# Side-chain substitutions in a minibinder against a Psychrobacillus NUDIX domain-containing protein

The site on this NUDIX domain-containing protein from Psychrobacillus posed a mixed chemical problem. Its strands presented aliphatic and aromatic side chains beside charged residues and free backbone groups, so a binder had to cover nonpolar surface without leaving polar groups buried and unpaired.

Target sequence: MIKRNSAKAIIIDDKRILVIKLHENNEIYYILPGGGQETGEILHEALKRECREEAGAEIIIGDIIFVREYIGKNHELAGRHGDYHQTEFMFLCKVEPLNFAKSTLPDRGQIGLEWIPISS

Starting minibinder, 72 residues: MEIKINDDITLEIEIDDKDVTVESNEDVDVTATLILGLLSIDVDGGETYIVFLTDDSSLYLMNGDNKLKKIK

The two are predicted to dock like this:
């Protein structure tokens, strides 16, 4: 069992949330930008690095608004995350500038970025 | 609205402006927090879920596997 921290960005602009769209194993799903904290990184550093890698985005990090835990063995992704006990810190963020310079490093199965409207 | 978060637990959620009430079909403690249209649901003895509605009344749920999926 590997205990790790991760940071996720909740990026809301004009009542839309930025998500990463994936197509994997004939399934379409989304994830928030972000990922695991590496040794020697503080959470803000990990989140900035992941957003650059996944979305080509420079972010301004605000407050933590949610904290989640999960244990990979309890979920359908157990084959890939089965060894993880993860604490996930979810930060409210802004992207600046809104025009994304494309980094070329999508995750496996990533097919794009999408803004999903949130009901007013 | 009604959300089935696993095989055993179904939540009845009502949002009236800023007021959120959550009831479970099981005897578990449930806490919900609404921030910027995102509903965070903590189930005592379980995991945290994120839920939101879209403008076209689609419902999205993120469970413990970090996948955000349209469920309605």
């Amino acid at each position: 069992m590997i205990k790790r921290n991760s940071a996720k960005a909740i990026i809301i602009d004009d009542k839309r949330i930025l998500v990463i769209k994936l197509h994997e194993n004939n399934e379409i799903y989304y994830i928030l930008p972000g990922g695991g904290q590496e040794t020697g990184e503080i959470l803000h550093e990990a989140l900035k690095r992941e957003c650059r890698e996944e979305a080509g985005a420079e972010i301004i990090i605000g407050d933590i608004i949610f904290v989640r835990e999960y244990i990979g063995k309890n979920h359908e992704l157990a084959g890939r995350h089965g060894d993880y006990h993860q604490t996930e810190f979810m930060f409210l963020c802004k992207v600046e500038p809104l025009n994304f310079a494309k980094s070329t490093l999508p995750d496996r199965g990533q097919i794009g970025l999408e803004w999903i409207p949130i009901s007013s | 609205m009604e959300i089935k978060i696993n095989d055993d637990i179904t939540l009845e959620i009502e949002i009236d402006d800023k007021d959120v009430t959550v009831e479970s079909n099981e005897d578990v403690d449930v806490t919900a927090t609404l921030i910027l249209g995102l509903l965070s649901i903590d189930v005592d003895g379980g995991e945290t879920y994120i839920v939101f509605l879209t403008d076209d009344s689609s419902l999205y749920l993120m469970n413990g596997d970090n996948k955000l999926k349209k469920i309605k």

All structures and binding outcomes described here came from computation, not measurement. Each design was compared with its parent, the best design up to that point. Target residues are labelled as such, and all others belong to the binder.

## Design 1: G37->M + T48->W + G64->A

G37->M + T48->W + G64->A was predicted to be severely damaging. M37 reached target S119 and S120, W48 kept the threonine's contact with target R68 and added a backbone hydrogen bond, and A64 only grazed target Y70. Meanwhile, L36, L38 and F52 lost packing against target I12, I118 and I116, respectively. The added bulk may have disturbed this nonpolar patch, but no single substitution could be blamed.

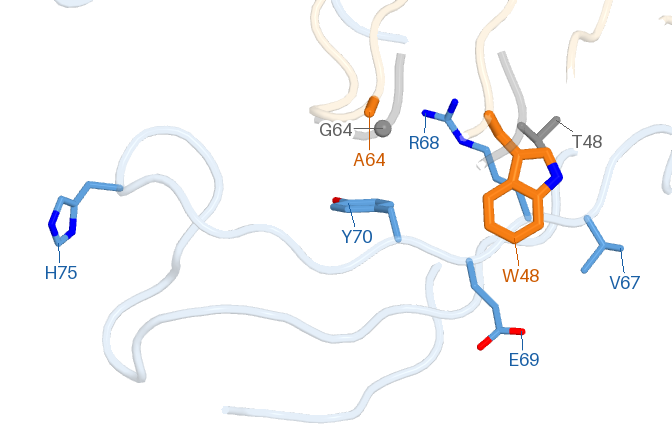
T48->W and G64->A (old side chains gray, new orange) near target R68, Y70 and H75 (blue). Dashes in these pictures mark polar contacts in a single prediction; the text counts only contacts that most of the models share.

## Design 2: L53->Y

Predicted affinity was much lower with L53->Y. Both residues paired with target S119 through the backbone of their strand, and I50 gained contact with target M90. The contacts did not explain the loss.

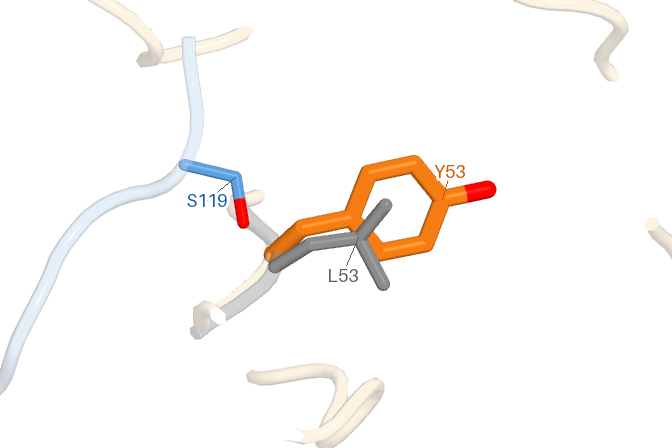
L53->Y beside target S119.

## Design 3: N63->V

The modelled interface deteriorated with N63->V. The backbone hydrogen bond to target R68 passed from this strand position to G64, while packing against target I65, I116 and I118 diminished. A branched, nonpolar side chain may have suited the approach to the adjoining loop poorly.

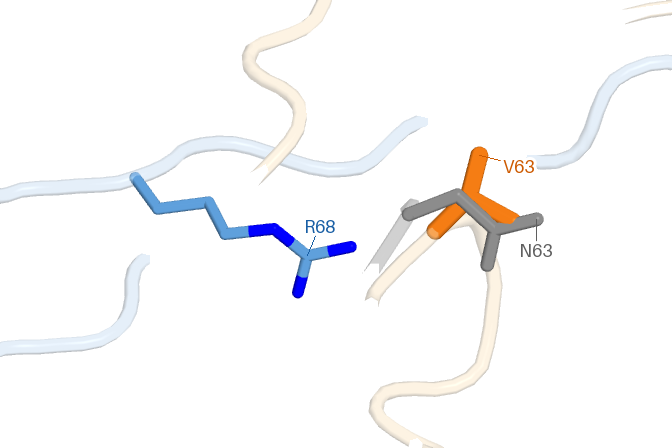
N63->V beside target R68.

## Design 4: N66->G

N66->G was predicted to be advantageous and was carried forward. From the last strand, asparagine had hydrogen-bonded to target R68, Y70 and E88, whereas glycine only brushed target Y30, I31 and R68. G64 replaced N63 in bonding to target R68, and K69 settled against target E27. Removing the side chain may have relieved crowding or the cost of burying an amide, which hydrogen bonds do not always repay.

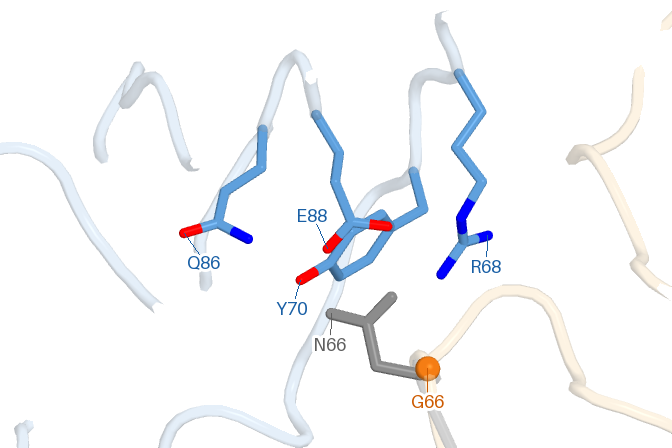
N66->G with target R68, Y70, Q86 and E88.

## Design 5: G37->I

G37->I was expected to reduce affinity. Isoleucine packed against target I118, which the loop glycine had scarcely reached, but L36 lost target I12, and L38 lost target I17 and I118. Despite gains elsewhere, a large residue here appeared to displace its neighbours.

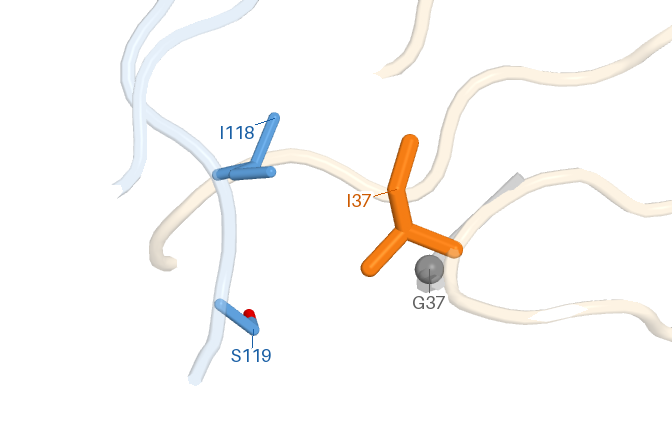
G37->I with target I118 and S119.

## Design 6: I35->V

I35->V left predicted affinity essentially unchanged, and the parent was kept. Both strand residues lay against target I65 and F66, suggesting that the extra methyl group of isoleucine contributed little.

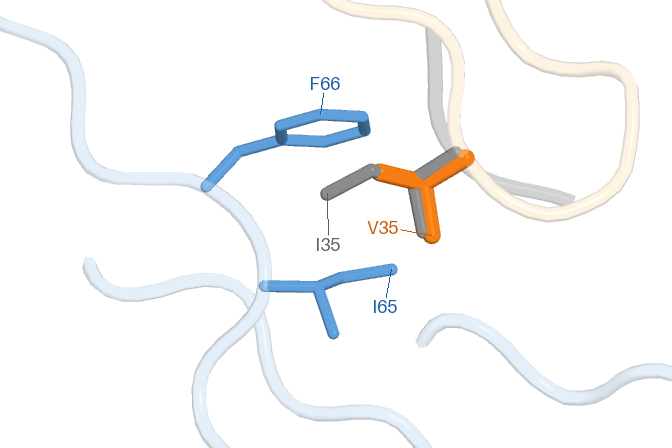
I35->V with target I65 and F66.

## Design 7: Y60->L

With Y60->L, the modelled interface deteriorated sharply. The strand tyrosine had spanned target Y30 and I116, but leucine retained only the latter, and L36 and L38 also shed nonpolar contacts. The broad aromatic ring probably filled this space better than a shorter aliphatic group.

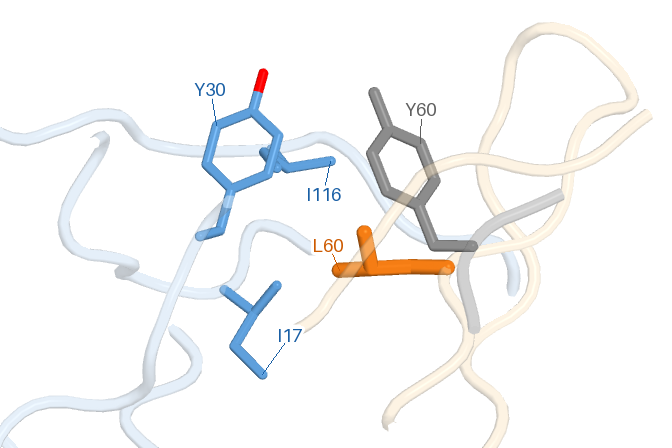
Y60->L with target I17, Y30 and I116.

## Design 8: D65->E

D65->E was expected to enhance affinity and entered the parent. The loop aspartate had made only marginal contact with target R68 and Y70, whereas glutamate hydrogen-bonded to that tyrosine and packed against it. The extra methylene plausibly supplied reach at the same charge. D55 and N63 also gained backbone hydrogen bonds to target P117 and R68, although some packing along target I116 to I118 was lost.

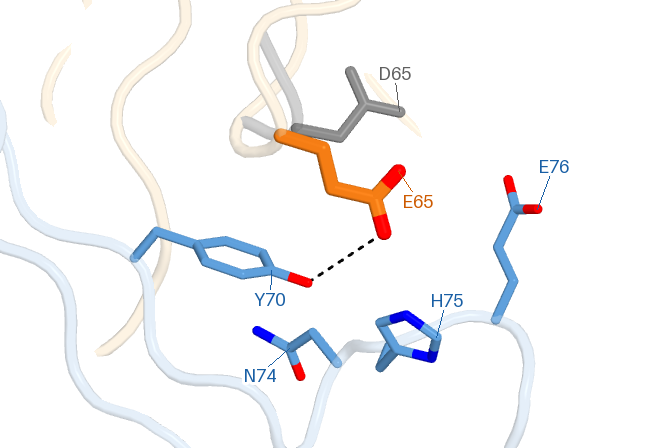
D65->E with target Y70, N74, H75 and E76.

## Design 9: M62->Q

Predicted affinity was lower after M62->Q. Methionine had rested on target L32 and R68 from its strand, but glutamine hardly engaged either, and D55 lost its hold on target P117. As the side chains are similar in length, the amide's polarity was the likely problem.

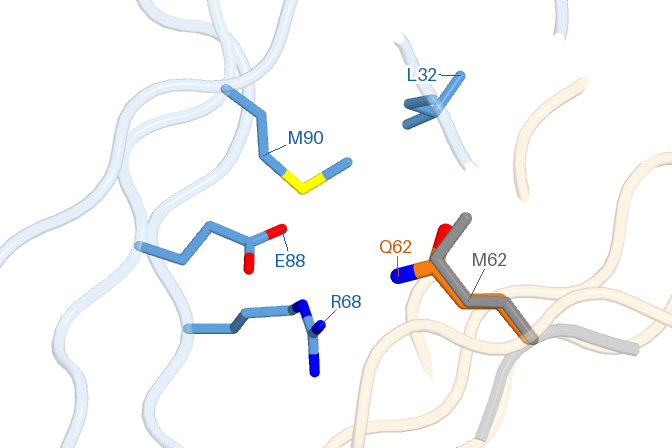
M62->Q with target L32, R68, E88 and M90.

## Design 10: V30->I + G37->A + G64->P

The modelled interface improved with V30->I + G37->A + G64->P, and this design became the parent. A37 turned glancing contact with target I118 and S119 into packing. Strand position 30 still had no steady target contact, and P64, like glycine, merely skirted target R68 and Y70. Alanine may have filled a small gap and proline may have stiffened its loop, but the contributions were not separated.

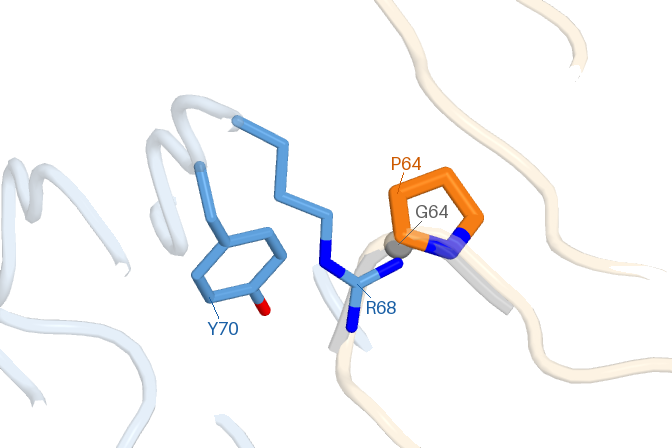
G64->P with target R68 and Y70.

## Design 11: L68->I

L68->I was predicted to be tolerated, without enough benefit to be retained. Isoleucine preserved strand pairing and packing with target Y30 and extended to target I31 and L32. Y60 lost contact with target Y30, possibly offsetting the gain.

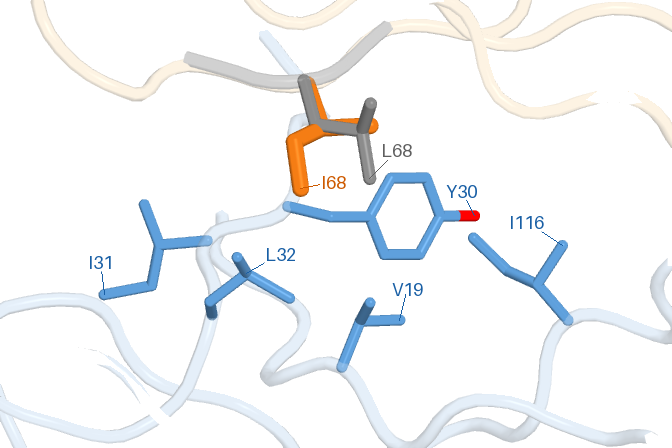
L68->I with target Y30, I31 and L32.

## Design 12: L36->V + A37->P + L38->N

L36->V + A37->P + L38->N was predicted to be highly damaging. In the parent, L36 had contacted target L92, A37 target I118 and S119, and L38 target I10, I17 and F66. The variant could not be placed reliably, so its contacts were unknown. Lost hydrophobic surface and a distorted loop were both plausible causes.

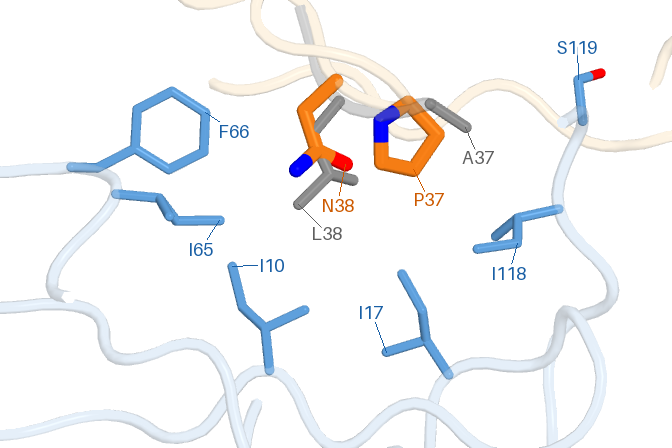
L38->N and A37->P with target I10, I17, F66, I118 and S119.

## Design 13: L38->E

L38->E was expected to reduce affinity greatly. The strand leucine had nestled among target I10, I17 and F66, while glutamate kept only the phenylalanine. A carboxylate probably paid a heavy desolvation cost beside these nonpolar side chains.

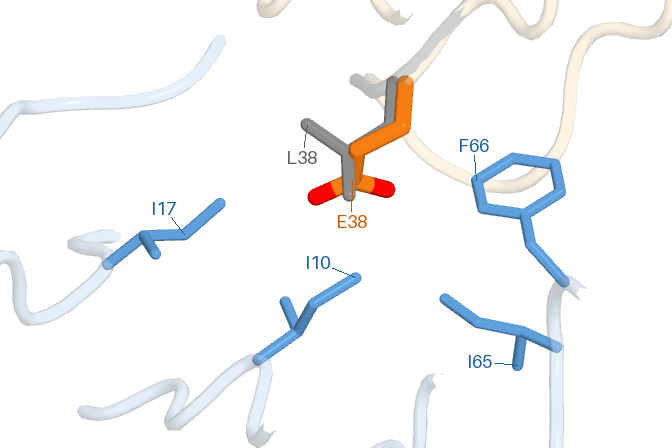
L38->E with target I10, I17, I65 and F66.

## Design 14: K69->R

K69->R made little difference to predicted affinity and was not adopted. Arginine maintained the salt bridge from this strand position to target E27, but lost the lysine's packing against target E27 and Y29. K67 also lost its salt bridge. A positive charge at position 69 may have mattered more than its exact shape.

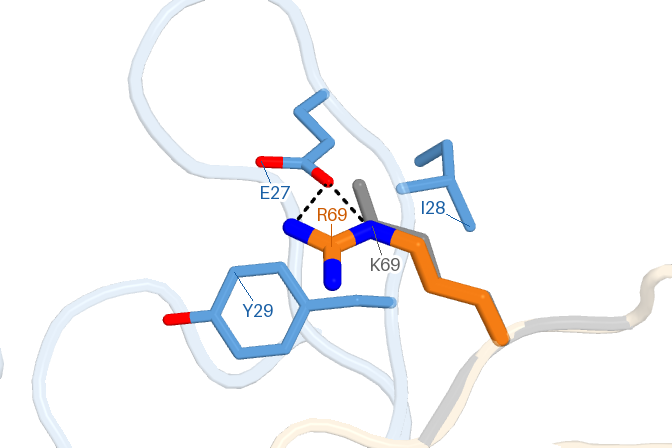
K69->R with target E27, I28 and Y29.

## Design 15: I35->V

On the newer parent, I35->V was again predicted to be tolerated, and isoleucine stayed. Valine covered target I65 and F66 as before, so either branched side chain seemed adequate.

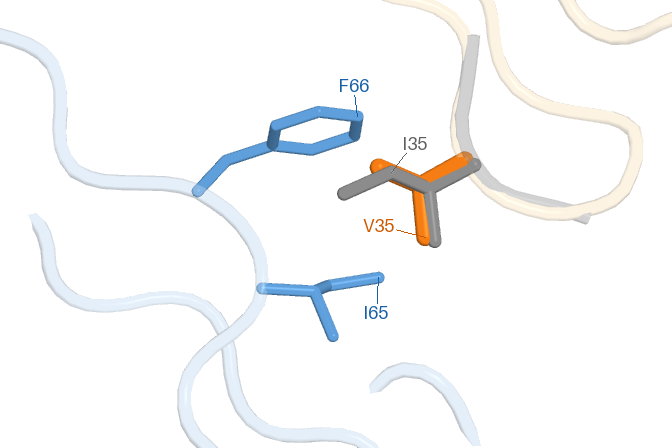
I35->V beside target I65 and F66.

## Design 16: L59->V + L68->I + I71->V

The modelled interface was about as favorable with L59->V + L68->I + I71->V, and the parent stood. Strand positions 59 and 71 made no persistent target contact before or after. I68 again added target I31 and L32 to its contact with target Y30, but the wider packing brought no evident net benefit.

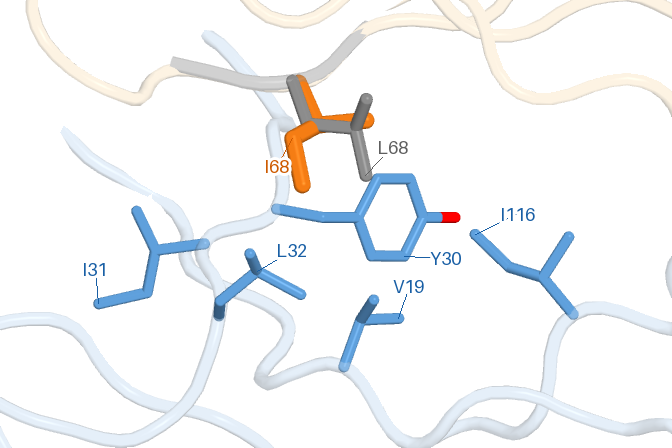
L68->I with target V19, Y30, I31, L32 and I116.

## Design 17: S40->H + Y60->L + K67->N

Predicted affinity was lower for S40->H + Y60->L + K67->N, all on strands. H40 kept contact with target F66, and L60 this time touched both target Y30 and I116. N67 stayed against target Y29 but lacked the lysine's salt bridge to target E27. Y60->L was a suspect, given Design 7, although the lost charge or the histidine could have contributed.

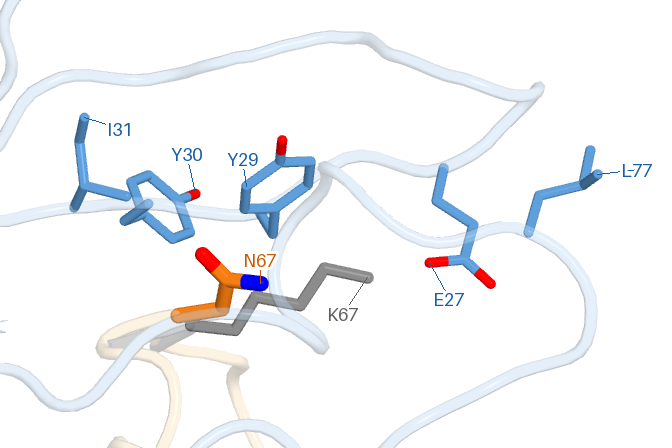
K67->N with target E27, Y29 and L77.

## Design 18: N63->I

The modelled interface deteriorated markedly with N63->I. The binder shifted, positions 63 and 48 lost their backbone hydrogen bonds to target R68, and K67 lost its salt bridge to target E27. Together with N63->V, this suggested that nonpolar, β-branched residues fitted the local backbone poorly.

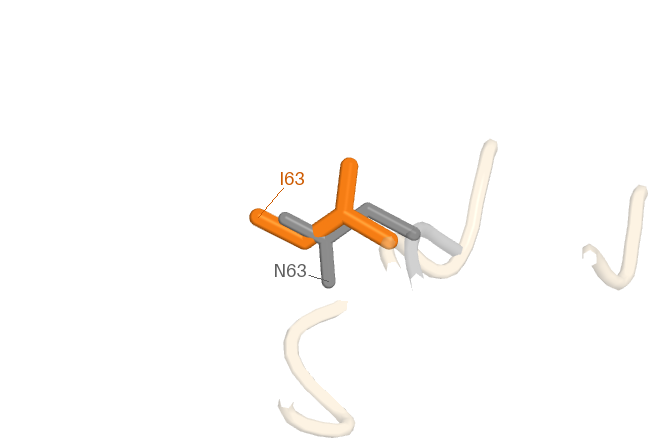
N63->I, with no target residue close enough to be drawn.

## Design 19: P64->D

P64->D was predicted to be tolerated and was not carried forward. Proline had only skimmed target R68 and Y70, while aspartate took over the backbone hydrogen bond from N63 to target R68. Proline's rigidity therefore seemed dispensable in this loop.

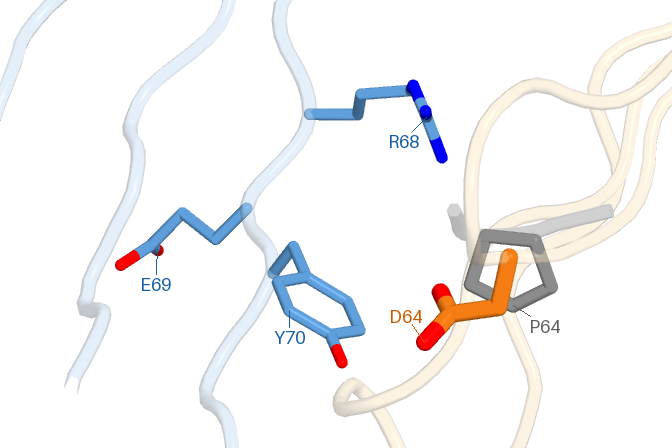
P64->D with target R68, E69 and Y70.

## The final design

The best design overall was Design 10, which carried V30->I + G37->A + G64->P + D65->E + N66->G. Its predicted affinity was much higher than that of the starting minibinder, and its interface was modelled with confidence.

Final sequence: MEIKINDDITLEIEIDDKDVTVESNEDVDITATLILALLSIDVDGGETYIVFLTDDSSLYLMNPEGKLKKIK

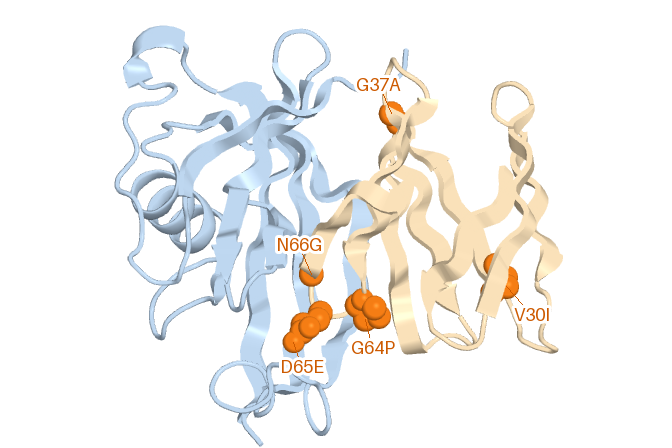
The final complex, with the target pale blue, the binder pale orange and side chains that differ from the start as orange spheres.

## What this target wants from a binder

The predictions favored a nonpolar centre: leucine at 38 against target I10, I17 and F66, tyrosine at 60 across target Y30 and I116, and methionine at 62 on target L32. Isoleucine or valine served at 35. I50 and F52 also packed in this region but were never varied.

Around the centre, L53, D55 and L68 paired through the backbone with target S119, P117 and Y30, and positive side chains at 67 and 69 met target E27. The predictions preferred glutamate to aspartate at 65, beside target Y70, and glycine to asparagine at 66. A small residue suited 37, and either proline or aspartate suited 64.

They disfavored a carboxylate at 38, an amide at 62, leucine at 60, bulk at 37, valine or isoleucine in place of N63, and tyrosine in place of L53. Added contacts alone were a poor guide to predicted affinity, particularly when neighbouring residues lost theirs.